# Minibinder replacements against an RrF2 family regulator

The target was an RrF2 family transcriptional regulator from Eggerthellaceae.

Target sequence: MLINAAQDYALRMCCHLARHGGTASSKEISKATGAPRDYLIQLAQHLREAGIVEGMAGKHGGYRLAKAPWEVSVLAVMEAVYETGEARKLGAEAGYAERQALDVLDGITLLEAM

Starting minibinder sequence: EEEEESEEERLRREQREERERFLRILKERLEEQFEKVAKNTPDPREVQAIGDYLIDFYNRMVELAAAQQ

Predicted structure:
């Protein structure tokens, strides 16, 4: 199972948003997670495309969860930022043990991880 | 002069504390969910293989957190 910095930062960004409960700017999230702002903006684009976060424009803009924390799993966040031209879903051709392990991750929501 | 924490030092400490909290909670939730899977998986070799993947996942998360200091 392959985990990289994008997935780590995306998980921490989403957990921060879940604890925050509202809109957080990229600067705020960068301070909370330690991730560079430009990198967070790239991650947020992928998370938006997956329907996990939404962007808010304006003076008080930033990012917020698009779903309730109990509706977003750890696995869903990891899949959203899985970068390649390959299959977009982790475990698409995984063996039994890896698929079951991914199901364990899918059973953990942002509410439980926050 | 005393040891007043600078804003930068406070921010790094808060980031480190947040990472450590996240990893601790994640570990606890993985153990809970794995326990459920183990109860419903009759073959102990499959249980061990599933556990090995989850241990590898957690260890990788710890490595990434350490590298991002």
């Amino acid at each position: 199972m392959l985990i990289n910095a994008a997935q780590d930062y995306a998980l921490r960004m989403c957990c921060h948003l879940a604890r925050h409960g509202g809109t957080a700017s990229s600067k705020e999230i960068s301070k909370a997670t330690g991730a560079p702002r430009d990198y967070l903006i790239q991650l947020a684009q992928h998370l938006r495309e997956a329907g996990i976060v939404e962007g808010m424009a304006g003076k008080h803009g930033g990012y917020r969860l698009a779903k309730a924390p109990w509706e977003v799993s750890v696995l869903a966040v990891m899949e959203a930022v899985y970068e390649t031209g390959e299959a977009r879903k982790l475990g698409a051709e995984a063996g039994y043990a890896e698929r079951q392990a991914l199901d364990v991750l899918d059973g953990i929501t942002l509410l439980e991880a926050m | 002069e005393e040891e007043e924490e600078s804003e930068e030092e406070r921010l790094r400490r808060e980031q480190r504390e947040e990472r450590e909290r996240f990893l601790r909670i994640l570990k606890e939730r993985l153990e809970e969910q794995f326990e459920k899977v183990a109860k419903n998986t009759p073959d102990p070799r499959e249980v061990q293989a599933i556990g090995d993947y989850l241990i590898d996942f957690y260890n990788r998360m710890v490595e990434l957190a350490a590298a991002q200091q």

All structures and changes in binding were predicted by a computational model, and none was measured.

## Contacts across the two helices

In the first trial, the binder replacements E46V, Y53R and Q68W greatly weakened the predicted association relative to the starting design, the initial reference. Along helix 2, E46 had rested on target Y96 and Y53 on target A97 and E98, while Q68 had hydrogen-bonded to target D8 and R12. The variant could not be placed reliably, and no single replacement could be blamed.

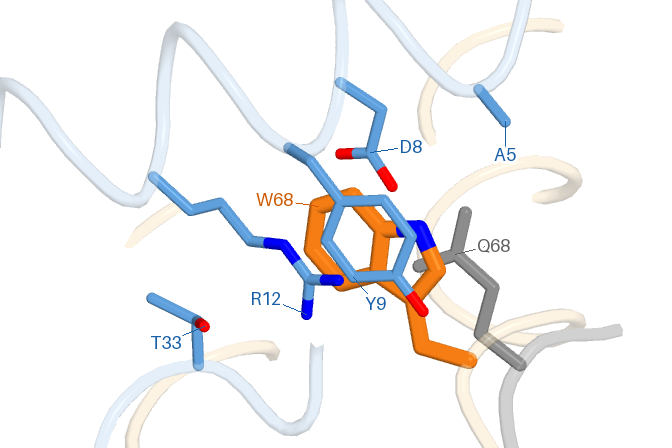
Q68W overlaid on the earlier pose near target D8, Y9 and R12, with the old side chain gray, the new one orange and target residues blue. Each close-up shows one of several predicted models, with close polar atoms joined by dashes; the text counts only contacts that most of the models share.

The combination of L30V, I50Q and F57N hurt modelled binding severely. Binder L30 had touched target I108, I50 had covered target A97, Q100 and A101, and F57 had lain against target M1, I3, M78 and L105. No dependable pose emerged, plausibly because polar amides suited these largely nonpolar surfaces poorly.

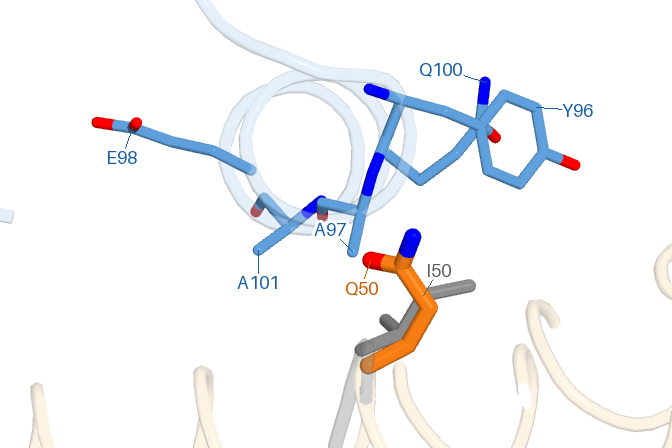
I50Q overlaid on the earlier pose beside target A97, Q100 and A101.

## Helix 1 and accompanying positions on helix 2

Binder variant R19E showed a loss of predicted affinity. This helix 1 arginine had leaned on target R12 despite their shared positive charge. Glutamate might have offered an attraction instead, but the variant had no trustworthy pose, and the contacts did not explain the loss.

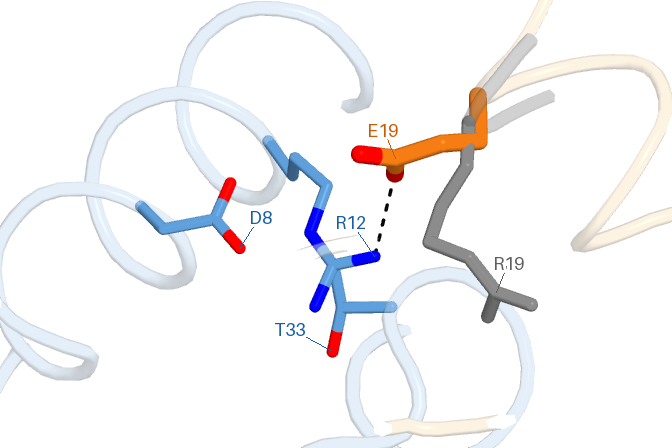
Binder R19E near target D8, R12 and T33.

Together, R19V, E46L and I50V pushed computed binding downward. Binder V19 still met target R12, L46 reached target A97 as well as Y96, and V50 kept the partners of isoleucine. Elsewhere, helix 2 gained contacts, but binder F22 left target L11 and binder Q33 lost its hydrogen bond to the target G107 backbone. These helix 1 losses may have outweighed the gains.

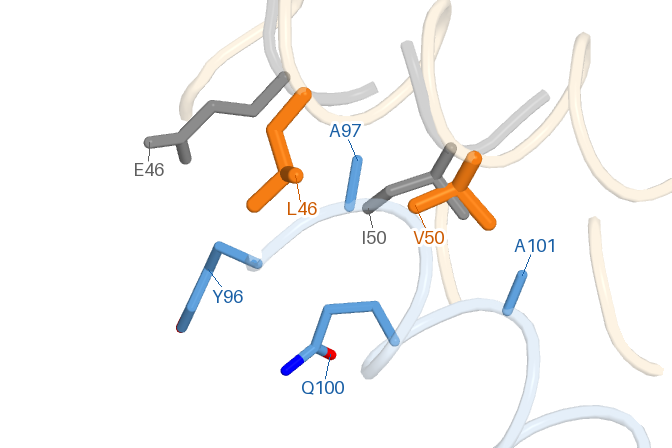
I50V and E46L beside target Y96, A97, Q100 and A101.

Relative to the reference, L11F in binder helix 1 weakened the predicted association. Both side chains lay against target K31, so the larger ring found no new partner, while binder Q15 lost touch with target G34. This small shift offered only a partial explanation.

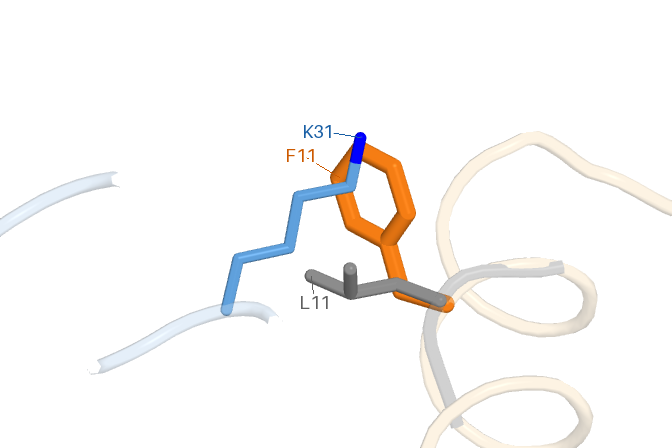
Binder L11F beside target K31.

The E18K replacement was predicted to hurt binding badly. Binder E18 had formed a salt bridge with target R19, and the lysine variant could not be positioned with confidence. Repulsion between the new positive charge and that arginine was a likely cause.

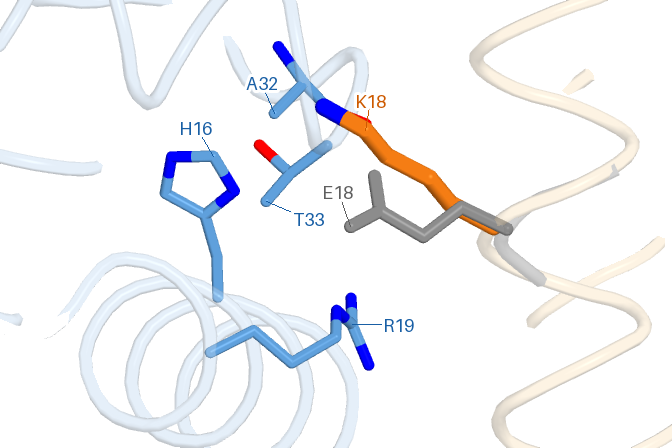
E18K overlaid on the earlier pose near target H16 and R19.

For binder variant R19L, the modelled affinity fell. Leucine removed the like charge beside target R12, yet no reliable complex resulted. Since variants with glutamate, valine and leucine had all fared worse, arginine appeared to contribute something that offset the repulsion.

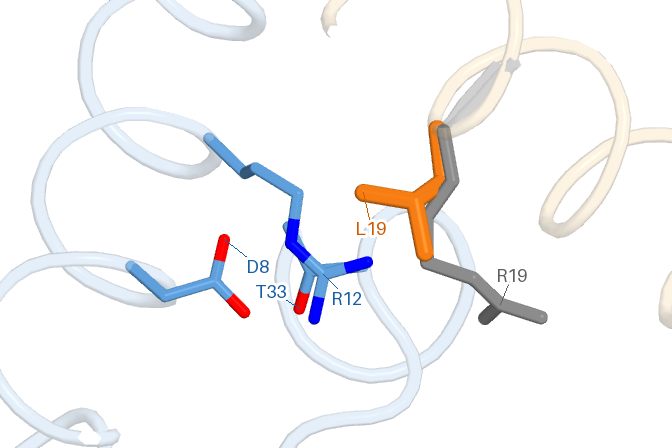
Binder R19L overlaid on the earlier pose near target D8, R12 and T33.

Q15F drove predicted binding sharply downward. The helix 1 glutamine had hydrogen-bonded to the backbone of target K31 and nestled against target K31, T33 and G34. The variant's placement was uncertain, but phenylalanine could not supply that bond and may have been too bulky.

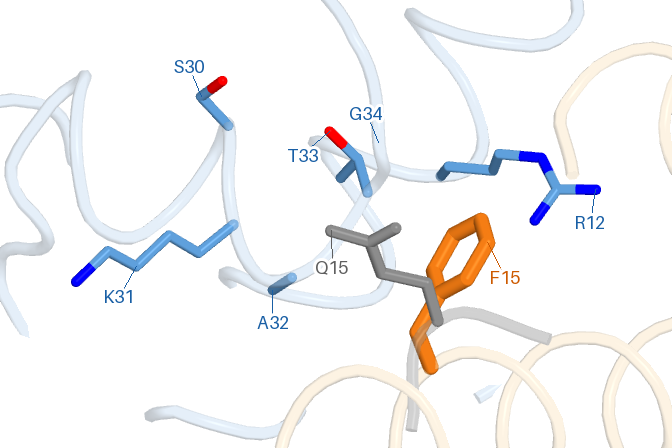
Q15F beside target K31, T33 and G34.

## Helix 2 and the target's amino terminus

Compared with the reference, still the starting design, R21G, E46S and F57Y greatly weakened the computed association. Binder R21 had sat near target R19, E46 on target Y96, and F57 among target M1, I3, M78 and L105. With no credible pose, the cause remained open: glycine may have loosened helix 1, or the tyrosine hydroxyl may have been costly to bury.

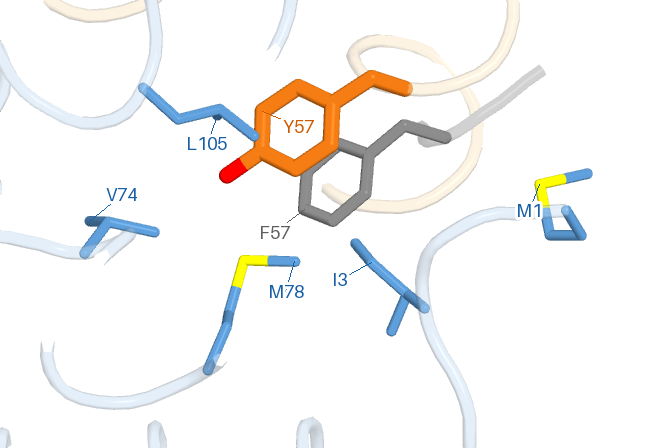
F57Y among target M1, I3, M78 and L105.

The L64V replacement helped predicted binding and was carried into a new reference. Near the end of helix 2, valine kept leucine's contacts with target I3 and N4 and added target D8. Binder R19 gained a salt bridge to that aspartate, F22 reached target A113, and Y53 hydrogen-bonded to target E98, although binder R29 and Q33 lost hydrogen bonds to the target backbone. The shorter side chain may have let both helices settle differently.

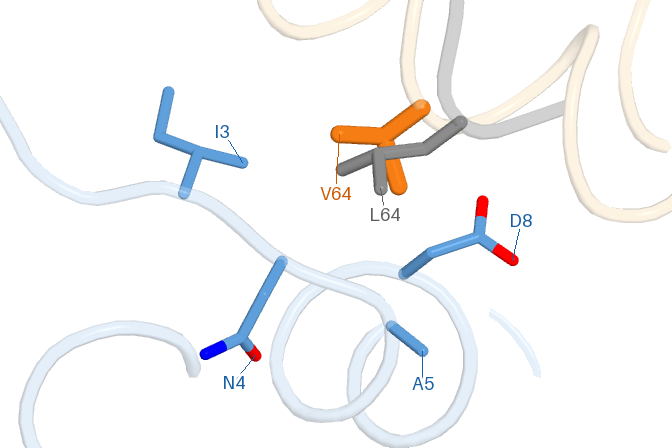
L64V beside target I3, N4, A5 and D8.

The variant carrying L54Y, F57H and Q68R showed a large loss of expected affinity. Binder L54 had contacted target A101, V104 and L105, F57 had occupied the adjoining nonpolar patch, and Q68 had hydrogen-bonded to target Y9. No convincing arrangement was found; crowding at position 54 and polarity at 57 were both possible causes.

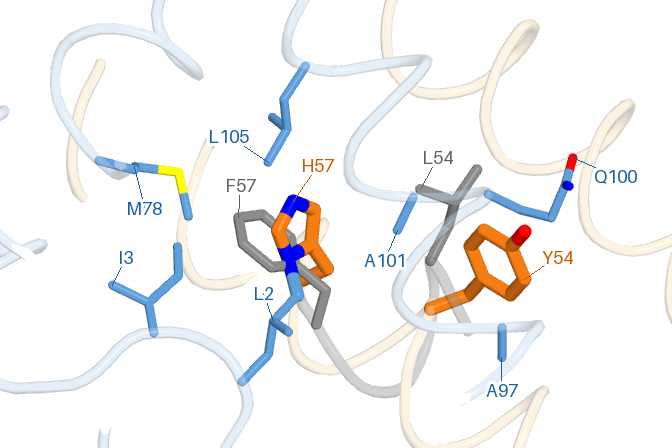
F57H and L54Y near target I3, M78, A101 and L105.

Taken together, F57L, A65M and Q68R pushed modelled binding upward, and all three entered the reference. Binder L57 touched target I3 and A101, giving up the ring's contacts with target M1, M78 and L105. M65, like alanine, only grazed the target, while R68 exchanged the hydrogen bond to target Y9 for packing along target A5, D8 and Y9. On helix 1, F22 shifted from target C15 and A113 to V74 and I108, and R21 hydrogen-bonded to the target M114 backbone. No replacement could be credited alone, but arginine at 68 was evidently tolerable, which cast suspicion on L54Y or F57H in the preceding trial.

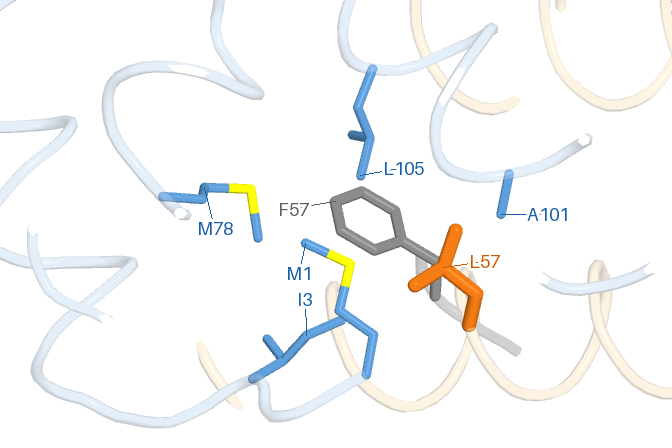
F57L among target M1, I3, M78, A101 and L105.

Relative to this reference, M61F did not appreciably alter the predicted association and was not retained. Phenylalanine preserved methionine's contacts with target I3 and M78 and added target L105, but binder R29 and Y53 lost hydrogen bonds to the target. The site seemed to accommodate a ring without net benefit.

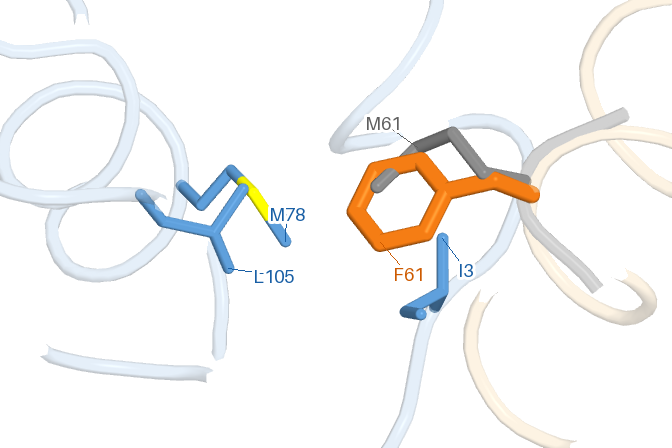
M61F against target I3, M78 and L105.

## The polar margins and outer contacts

The E18Q replacement helped computed binding and joined the reference. Glutamate had by then formed salt bridges with target R12 and R19. Glutamine surrendered both, stayed against target C15 and M114, and hydrogen-bonded to the target A113 backbone, while binder E14 gained a hydrogen bond to target H20. Unlike a carboxylate, an amide can donate a hydrogen bond to a backbone carbonyl, which may have suited this position.

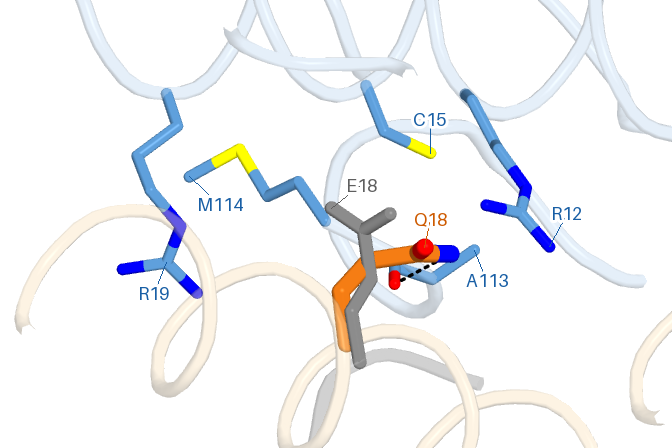
E18Q among target R12, C15, R19, A113 and M114.

Binder variant L11I roughly matched the reference in predicted affinity, and leucine was kept. Leucine had touched target K31 and A32, whereas isoleucine met only A32. This edge apparently accepted either aliphatic shape more readily than the earlier phenylalanine.

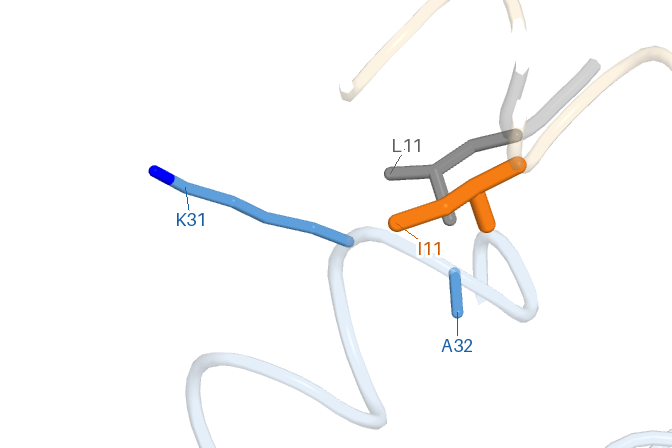
Binder L11I beside target K31 and A32.

In combination, Q18E, I50V and R60N moved predicted binding essentially nowhere, leaving the reference in place. Binder E18 regained its salt bridge to target R19 but lost the bond to target A113. V50 added target Q100 to its contacts with Y96 and A97, and N60 preserved arginine's hydrogen bond to the target I3 backbone. New links from binder E7 to target K31 and binder T41 to target Y96 may have compensated for the reversal at position 18.

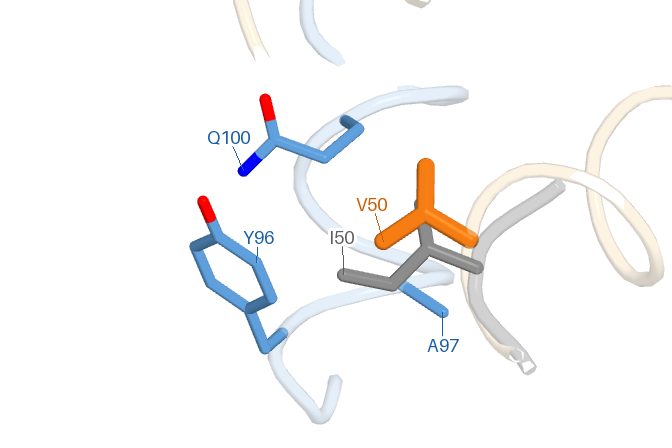
I50V beside target Y96, A97 and Q100.

## The interface as a whole

The best design carried E18Q, F57L, L64V, A65M and Q68R. Its interface was modelled with confidence, and its predicted binding was far better than that of the starting design.

Final sequence: EEEEESEEERLRREQREQRERFLRILKERLEEQFEKVAKNTPDPREVQAIGDYLIDLYNRMVEVMAARQ

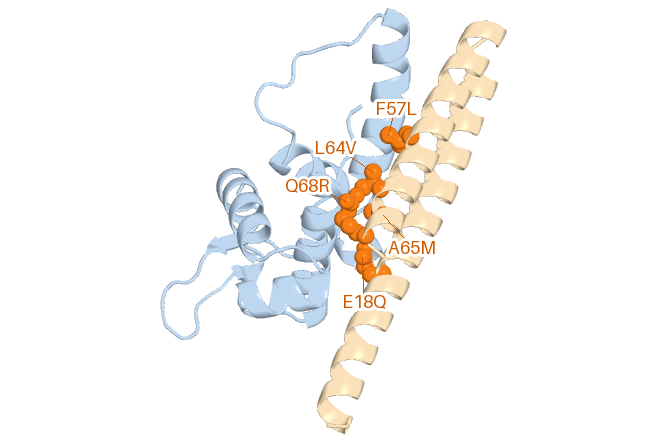
The whole final complex, with the target pale blue, the binder pale orange and side chains that differ from the start as orange spheres.

The predictions favored a nonpolar center shared between the helices. Binder F22, I25, L26 and L30 covered the surface around target V104 and I108, while binder I50, L54, L57 and M61 spanned target Y96, A101, I3 and M78. Valine was preferred to leucine at binder position 64, and L57, M65 and R68 were supported only as a group. Around this center, the predictions favored glutamine at binder positions 15 and 18 and arginine at 19, with arginine or asparagine at 60 able to bond to the target backbone.

The choices to avoid, on these predictions, were lysine at binder position 18, phenylalanine at 11 or 15, and glutamate or leucine at 19. Polar groups at 57 also appeared unfavorable, although they were only ever tried alongside other replacements.